Researcher: The target is GreA, a transcription elongation factor from Deinococci, and the binder is a nanobody. These are the sequences, both numbered sequentially from the first residue shown.
Target, GreA: MPKEPVKMTARGLEKLKEELRYLKEEKRQELADYMGAALADGDLRESAAYDEARLLQSANEARIADLEELLHRAVVVENDGADAGVARLGASLTLAGEDGENLVFHLVGTHEADILEGRVSDESPLGQNLLGKRVGDQVVVTSPNGASSVFQVVNVSFE
Starting nanobody: QVQLVESGGGLVQAGDSLRLSCAASGLPLKFYIVGWFRQAPGREREFVASISYNNITSYGTDSVKGRFAISRDNAKNTMYLQMNSLKPEDTAVYYCAAGQSFNSLSDIDYWGQGTQVTVSS

Here is the predicted structure of the unmutated complex.
């Protein structure tokens, strides 16, 4: 059954393609060698090294399968220059708080999200709040503990 | 036995540089995402930097990204955090971490015990 397309940035697509190449062409073989060495230590099924090798190999194959499916569905969203001051997928936003602290967010596809580096899915609650915003607009950011803060958009740009 | 051991912390002056190391035993770092977190007194543990198994780096803030550099030496099973232009705000206990995913703190499989970095003005 065909699945719906997955929108992403050009940066995100290239990053996923390189990850897939690495997992298939390098990590898979390295894990096979590591697993082989773990088995050669004898039949120690309780061995932590053997158990770790099994988990790493299984995780690698699962990630490969996920990436192959994702890349089959991928559609790159290009920035065409129309209304370049409005936040949409591919935008970088700078938000200013009342205490002078700035936050930088990058609107990306769900599979490119990296919350630790400020890459926020356009499908997330925060991402949905950022979509359509322009310099001067306000954004309410709610922390996991329920506290909300108001920020003002001070920059919108595209890479 | 799996262990991550940090070293290289200490007391330095603002503007100085410091290099942290994280040596691993019992797990091959090249198969993991590895990185650094830090925790200042009275604050939550925060992400500093990571490097993936395919050498993609990530940094927690623009300030850190411009001053800190993460690297890994797979032959030595060790990762490093080069910290330049240190500020008093960088004072914290620095922890190395390894996991298959860094999407949240609960995804981290292994933590070091931490090394103290103190930056005086």
């Amino acid at each position: 059954m065909p699945k719906e397309p997955v929108k992403m940035t050009a940066r995100g697509l290239e990053k996923l393609k390189e990850e897939l190449r690495y997992l298939k062409e390098e990590k898979r073989q390295e894990l096979a060698d590591y697993m082989g060495a773990a088995l050669a230590d004898g039949d120690l099924r309780e061995s932590a090294a053997y158990d770790e090798a099994r988990l790493l190999q299984s995780a690698n194959e699962a990630r490969i399968a996920d990436l192959e499916e994702l890349l089959h569905r991928a559609v790159v969203v290009e920035n065409d220059g129309a209304d370049a001051g409005v936040a949409r997928l591919g935008a970088s936003l700078t938000l200013a708080g009342e205490d002078g602290e700035n936050l930088v967010f990058h609107l990306v596809g769900t599979h490119e999200a990296d919350i630790l580096e400020g890459r926020v899915s356009d499908e997330s609650p925060l991402g949905q709040n950022l979509l359509g915003k322009r310099v001067g607009d306000q954004v309410v950011v709610t922390s996991p503990n329920g506290a909300s803060s108001v920020f003002q958009v001070v920059n919108v740009s595209f890479e | 036995q799996v262990q991550l051991v940090e070293s290289g912390g200490g007391l330095v002056q603002a503007g100085d540089s410091l290099r942290l190391s994280c040596a691993a035993s019992g797990l091959p770092l090249k198969f993991y995402i590895v990185g650094w977190f830090r925790q200042a007194p009275g604050r939550e543990r925060e992400f500093v930097a990571s490097i993936s198994y395919n050498n993609i780096t990530s940094y927690g803030t623009d300030s850190v990204k411009g001053r800190f550099a993460i690297s890994r030496d797979n032959a030595k099973n060790t990762m490093y955090l080069q910290m330049n232009s240190l500020k008093p705000e960088d004072t914290a206990v620095y922890y190395c971490a390894a996991g298959q995913s860094f999407n949240s703190l609960s995804d981290i499989d292994y933590w070091g015990q931490g090394t103290q970095v103190t930056v005086s003005s």
Which surface does the nanobody meet?

Modeller: Mostly target helices, around Tyr22, Lys27, Glu30, Leu31, Tyr34, Glu52 and Leu56, plus a second patch around Asp114 to Glu117. In the starting model, binder Phe31 in CDR1 packs among Lys27, Glu30, Leu31, Tyr34 and Leu56, and its backbone hydrogen-bonds to Lys27. Its neighbor Tyr32 hydrogen-bonds to Glu52 and packs on Leu56. In CDR2, Tyr53 and Asn54 meet Tyr22, while Ser58 hydrogen-bonds to Glu117. Framework Phe47 covers Leu116.

Researcher: How far can these contacts be trusted?

Modeller: They come from predicted structures, and every verdict on binding here is derived from scores of those interfaces, not from a laboratory measurement.

Researcher: Start with CDR1. What does Tyr32Trp do to the baseline?

Modeller: It is predicted to be harmful, so the baseline stays. Tyr32 hydrogen-bonds to target Glu52 and packs on Leu56. The model cannot place Trp32 with confidence. Perhaps the larger ring fits poorly where tyrosine offers both an aromatic face and a hydroxyl.

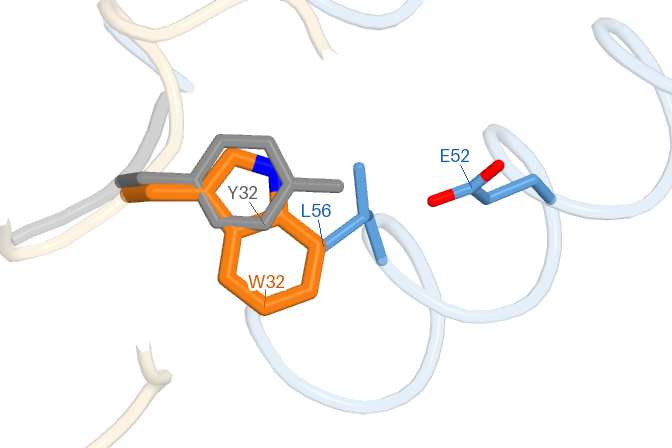
Tyr32Trp beside target Glu52 and Leu56, with the old side chain gray, the new one orange and the target blue. Dashes in these pictures mark polar contacts in a single prediction; only those that persist from model to model count as bonds in the text.

Researcher: What about a design with two mutations, Phe31Arg in CDR1 and Tyr59Val in CDR2?

Modeller: This pair is computed to be strongly unfavorable and is not kept. Phe31 sits among Leu31, Tyr34 and Leu56 of the target, whereas Tyr59 only grazes Leu116 and Glu117. Neither replacement has a trustworthy position. Putting a charge in place of a greasy ring is a likely problem, but the two mutations are not separated.

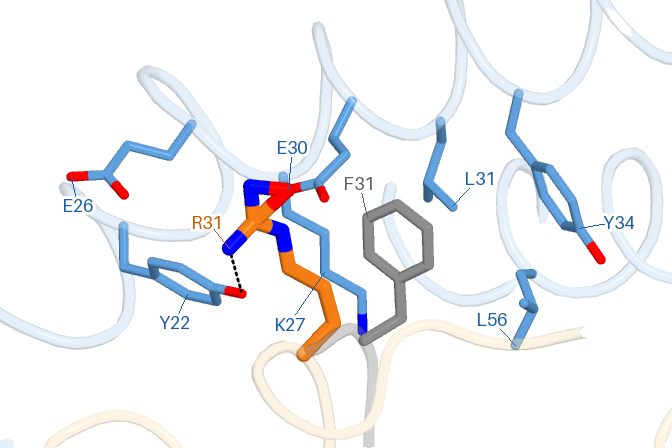
Phe31Arg near target Lys27, Glu30, Leu31, Tyr34 and Leu56.

Researcher: And in CDR3, Leu105Ile together with Asp109Glu?

Modeller: Harmless, by prediction: the design scores about level with the baseline, which remains in place. Neither original residue holds a steady target contact. Glu109 now lies close to target Glu52, a like charge that probably brings no benefit, while binder Gln100 gains packing on Leu56.

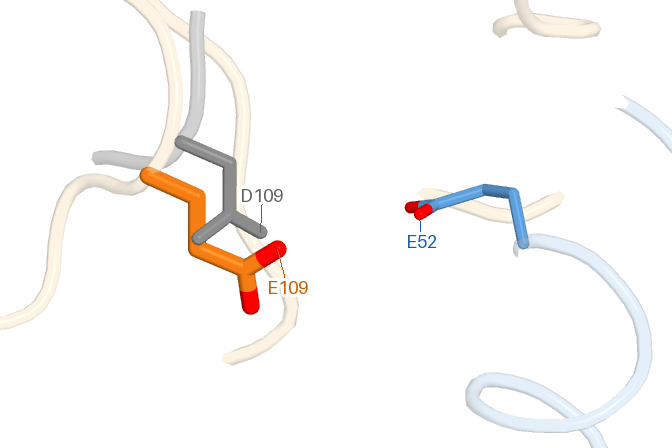
Asp109Glu near target Glu52.

Researcher: Back to CDR2. What happens with Tyr53Gly?

Modeller: The mutation is predicted to be helpful, and it becomes the baseline. That is surprising from the contacts alone. Tyr53 hydrogen-bonds to target Glu19, makes a backbone hydrogen bond to Tyr22 and packs on Tyr22 and Leu23; Gly53 only brushes Tyr22. Binder Leu27 gains packing on Tyr34, but Phe31 no longer packs on Lys27. These changes do not account for the gain.

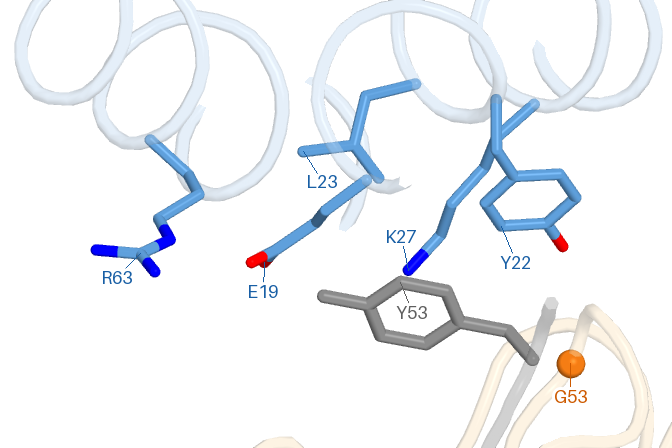
Tyr53Gly near target Glu19, Tyr22 and Leu23.

Researcher: With Gly53 in the baseline, what does Pro28Ala in CDR1 do?

Modeller: It is computed to be neutral, and the baseline is unchanged. Ala28 still packs on target Tyr34 and adds a backbone hydrogen bond to Glu52. Elsewhere, Phe31 regains Lys27, but Leu27 loses Tyr34 and Glu52, and Tyr110 loses its hydrogen bond to Glu52. The gains and losses may roughly cancel.

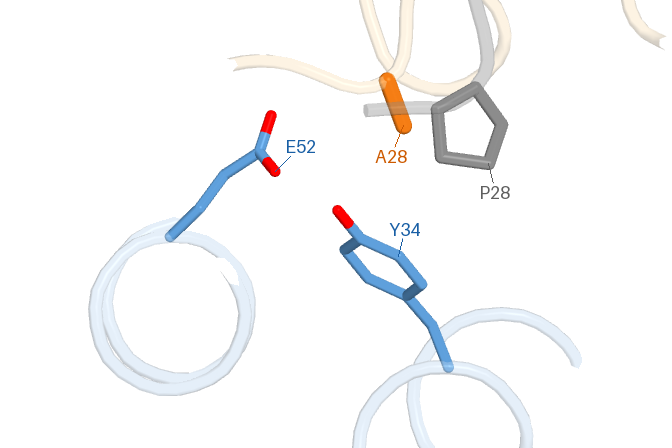
Pro28Ala beside target Tyr34 and Glu52.

Researcher: Suppose Gly53Tyr restores the original residue, alongside Asn103Pro in CDR3?

Modeller: That combination is predicted to be badly harmful, so Gly53 and Asn103 stay. Gly53 lightly touches target Tyr22, and Asn103 does the same to Ala113 and Leu116; neither new residue is placed with confidence. Undoing the helpful glycine could explain part of the drop. Its size hints that Pro103 hurts too, though no design tests that alone.

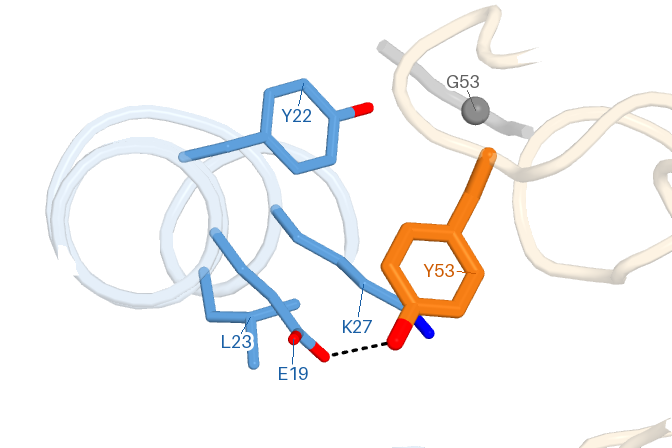
Gly53Tyr near target Glu19, Tyr22, Leu23 and Lys27.

Researcher: What if both CDR1 aromatics change, as Phe31Pro and Tyr32Arg?

Modeller: The double mutation is computed to be highly unfavorable; the baseline holds. At stake are Phe31's packing on Glu30, Leu31, Tyr34 and Leu56, and Tyr32's contacts with Glu52 and Leu56. No reliable pose emerges for either new side chain. Losing two aromatic rings at once probably costs much of the packing, but the shares cannot be divided.

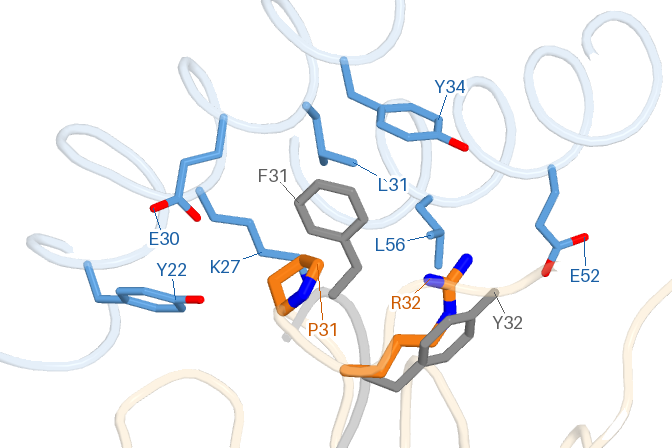
Phe31Pro and Tyr32Arg, laid onto the earlier design's pose, near target Lys27, Leu31, Tyr34, Glu52 and Leu56.

Researcher: Does Tyr32Asn, a smaller polar choice, behave differently?

Modeller: It is still predicted to be harmful, and Tyr32 is retained. Asn32 loses the hydrogen bond to target Glu52 and only skims Leu56. Leu27's packing on Tyr34 and Tyr110's bond to Glu52 disappear as well. Asparagine is polar but has no aromatic ring, which likely leaves Leu56 poorly covered.

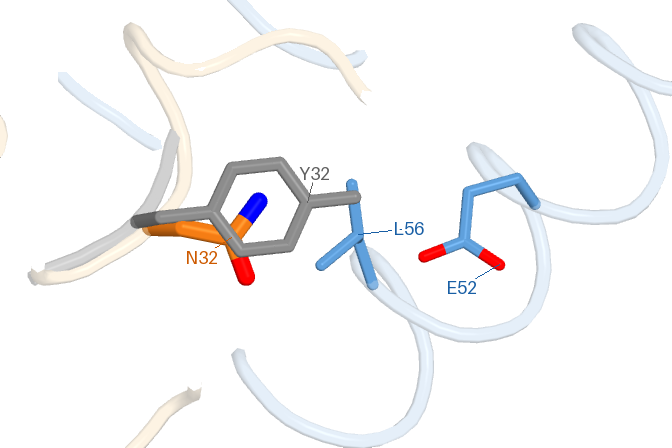
Tyr32Asn near target Glu52 and Leu56.

Researcher: How about Phe31Tyr, which keeps the ring, with Asn54Asp in CDR2?

Modeller: The prediction is strongly unfavorable, and neither mutation is carried forward. Phe31 fills the spot between Glu30, Leu31, Tyr34 and Leu56, and Asn54 packs on target Tyr22. Both replacements lack a confident position. One adds a hydroxyl in a largely greasy spot, the other a negative charge; either could be responsible.

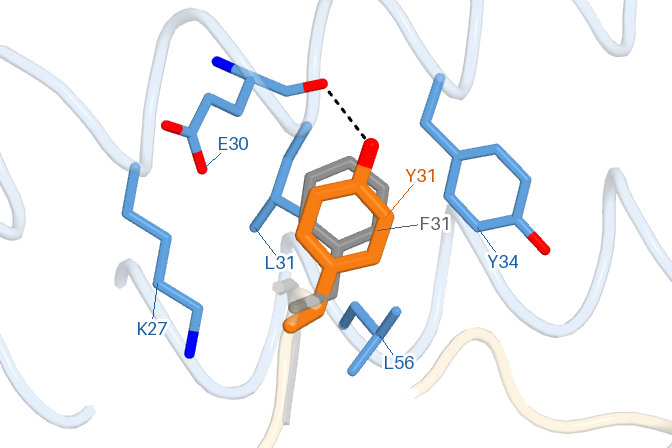
Phe31Tyr among target Lys27, Glu30, Leu31, Tyr34 and Leu56.

Researcher: Next to that phenylalanine is Lys30. What does Lys30His do?

Modeller: Nothing much: it is predicted to be harmless, and the baseline keeps Lys30. The lysine only grazes target Tyr22 and Glu30, whereas His30 forms a hydrogen bond to Glu30. That added bond brings no computed advantage, perhaps because the lysine's positive charge already suits Glu30.

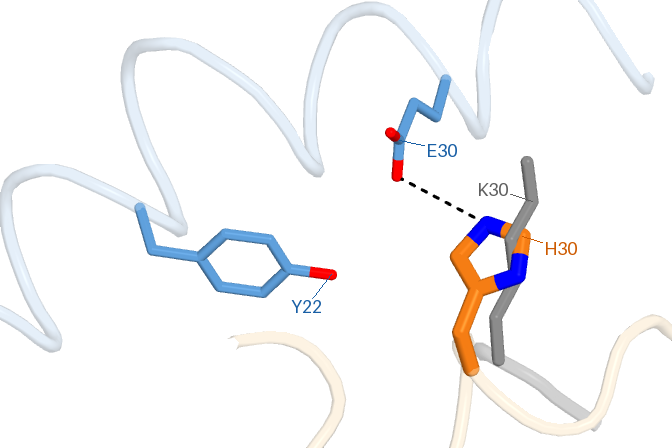
Lys30His near target Tyr22 and Glu30.

Researcher: Try a flexible greasy residue: Phe31Met, paired with Ser104Gly in CDR3.

Modeller: The pair is computed to be severely harmful and is dropped. Phe31 has its broad packing and backbone hydrogen bond to target Lys27; Ser104 merely touches Leu116. Neither new residue can be placed reliably. Methionine is greasy but not aromatic, so a missing ring is a plausible cause, with Ser104Gly an unresolved contributor.

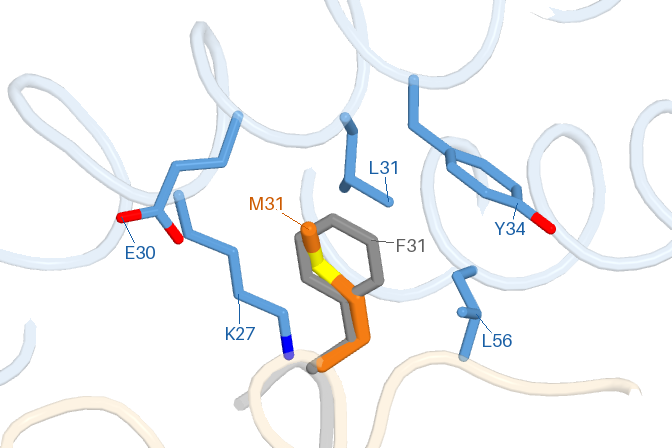
Phe31Met near target Lys27, Glu30, Leu31, Tyr34 and Leu56.

Researcher: What about Pro28Ala again, now with Phe102Met in CDR3?

Modeller: Together they are predicted to be helpful, and this design is the new baseline. Ala28 makes the same contacts as before, with Tyr34 and Glu52. Met102 only brushes target Asp114 and Leu116, but neighboring Asn103 gains packing on Asp114 and a backbone-to-backbone hydrogen bond with Ile115. Since Pro28Ala alone is neutral, Phe102Met seems to matter, though it is not tested by itself.

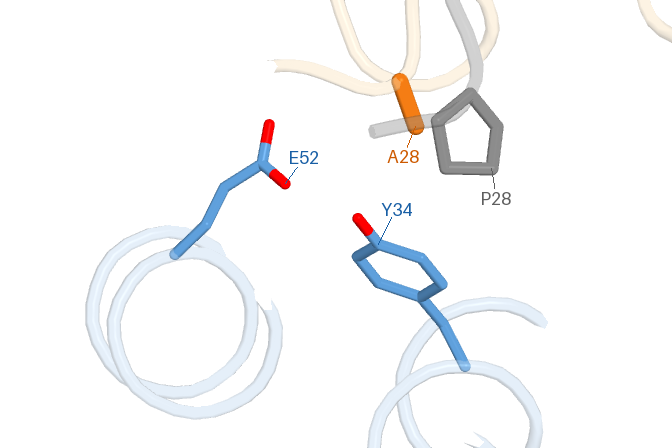
Pro28Ala beside target Tyr34 and Glu52.

Researcher: On this baseline, what do Tyr32Val and Gly53Asp do?

Modeller: They are computed to be very unfavorable, and the baseline stands. Asp53 does form a salt bridge with target Lys27 and packs on Tyr22. Val32, however, loses the hydrogen bond to Glu52 and barely reaches Leu56. The new salt bridge evidently does not rescue the design, and the loss of Tyr32 is a likely part of the cost.

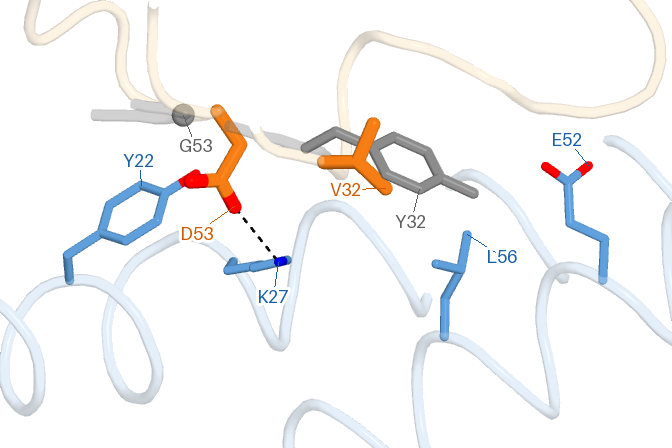
Tyr32Val and Gly53Asp near target Tyr22, Lys27, Glu52 and Leu56.

Researcher: Is Tyr32Leu, a larger greasy side chain, any different?

Modeller: This mutation is also predicted to be harmful, so tyrosine remains. Leu32 cannot hydrogen-bond to Glu52 through its side chain, and it touches target Leu56 only lightly. Ala28 loses its packing on Tyr34 too. Greasiness alone does not appear to replace tyrosine's mix of ring and hydroxyl.

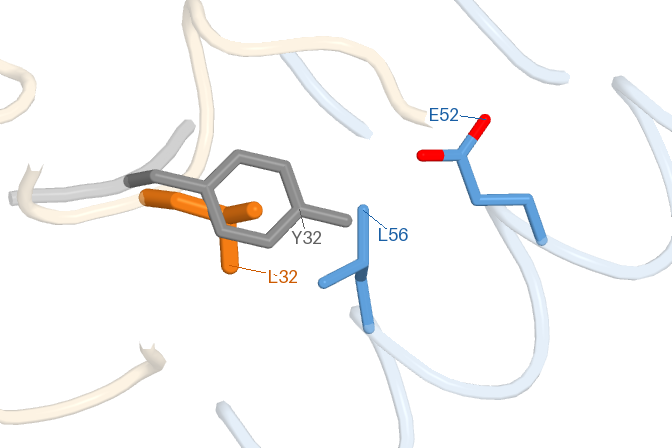
Tyr32Leu near target Glu52 and Leu56.

Researcher: And Phe31Gly combined with Tyr32Trp?

Modeller: A large loss is predicted, and the baseline is kept. Glycine has no side chain to fill the space by Leu31, Tyr34 and Leu56, and neither Gly31 nor Trp32 settles into a confident pose. Tyr32Trp alone is less damaging on the starting design, which suggests that Phe31Gly adds harm, although the backgrounds differ.

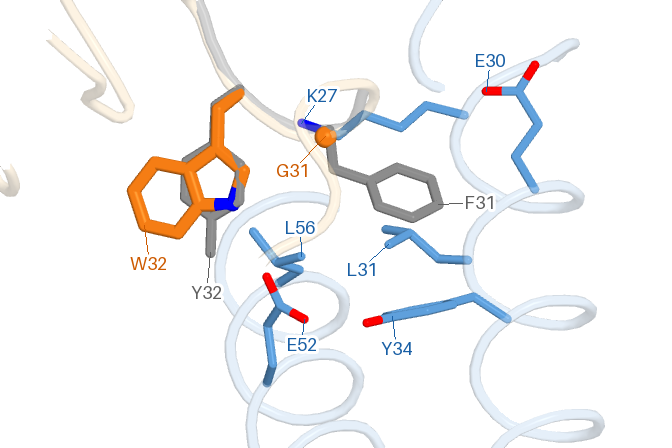
Phe31Gly and Tyr32Trp, laid onto the earlier design's pose, near target Lys27, Leu31, Tyr34, Glu52 and Leu56.

Researcher: In CDR2, can threonine serve at both positions, Gly53Thr and Asn54Thr?

Modeller: The double change is computed to be unfavorable, and it is not adopted. Thr53 and Thr54 keep much the same contacts with target Tyr22 as the residues they replace. Phe31, though, loses its packing on Lys27 and its backbone hydrogen bond there, which may explain the cost. Which threonine is to blame stays open.

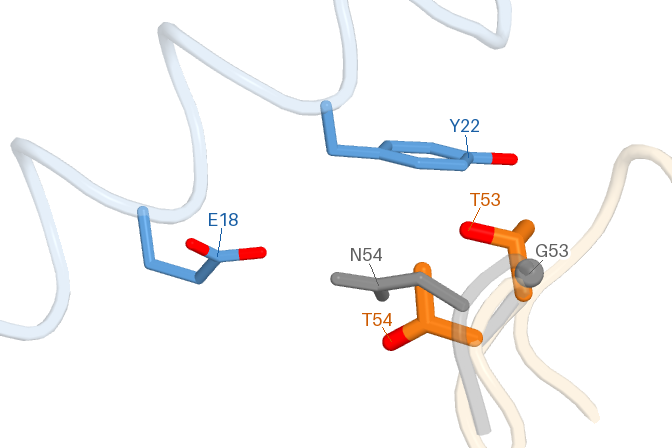
Gly53Thr and Asn54Thr near target Glu18 and Tyr22.

Researcher: Then take position 54 alone: Asn54Val?

Modeller: By itself, this mutation is predicted to be strongly harmful; Asn54 stays. The asparagine packs on target Tyr22, while Val54 has no dependable placement. Valine is similar in size but not polar, so lost polarity is a reasonable suspect.

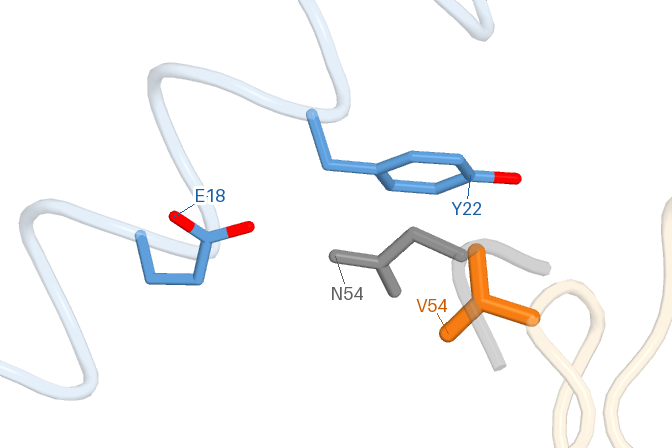
Asn54Val near target Glu18 and Tyr22.

Researcher: Finally for CDR3, what about Asn103Lys with Leu105Val?

Modeller: The pair is predicted to be helpful and becomes the baseline. Lys103 keeps the packing on target Asp114 and the backbone bonds with Ile115 and Leu116, and Val105 still just touches Leu116. Framework Glu44 gains a hydrogen bond to Asn145 and packs on it. Lysine's positive charge near Asp114 may help, but the two mutations are not isolated.

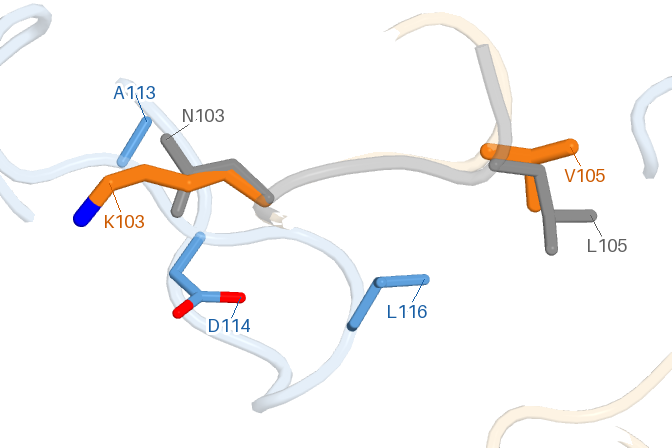
Asn103Lys and Leu105Val near target Ala113, Asp114 and Leu116.

Researcher: Where does that leave the best design?

Modeller: It carries Pro28Ala, Tyr53Gly, Phe102Met, Asn103Lys and Leu105Val, and is predicted to be far better than the start, with moderate confidence in its interface.
Best design: QVQLVESGGGLVQAGDSLRLSCAASGLALKFYIVGWFRQAPGREREFVASISGNNITSYGTDSVKGRFAISRDNAKNTMYLQMNSLKPEDTAVYYCAAGQSMKSVSDIDYWGQGTQVTVSS

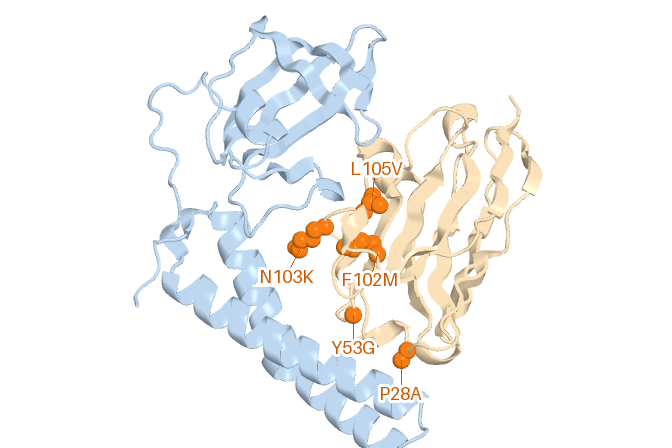
The whole complex, target pale blue and binder pale orange, with side chains that differ from the start as orange spheres.

Researcher: What does this target want from a binder?

Modeller: The predictions favor two aromatics in CDR1. Position 32 wants tyrosine, to pair a hydrogen bond to Glu52 with packing on Leu56; tryptophan, asparagine and leucine each fall short alone. Position 31 favors phenylalanine against Leu31, Tyr34 and Leu56. Every replacement there arrives with a second mutation, so that lesson is strong but not isolated.

Researcher: And the other loops?

Modeller: In CDR2, keep asparagine at 54, against Tyr22; valine alone is badly unfavorable. Glycine at 53 is favored over tyrosine, and the bulkier options tried later all come in losing pairs. In CDR3, position 103 does well with a residue that packs on Asp114 and keeps its backbone bonds to Ile115 and Leu116. Lysine is a sensible choice, with its credit shared with Val105. Proline there is best avoided, though its evidence is also shared. Position 28 tolerates alanine.

Researcher: Any broader caution?

Modeller: Do not simply count contacts. Tyr53Gly loses several and is still predicted to help, while Gly53Asp gains a salt bridge within a design that fares very poorly. The predictions favor protecting the CDR1 aromatics and Asn54 first, then adjusting CDR3 around Asp114.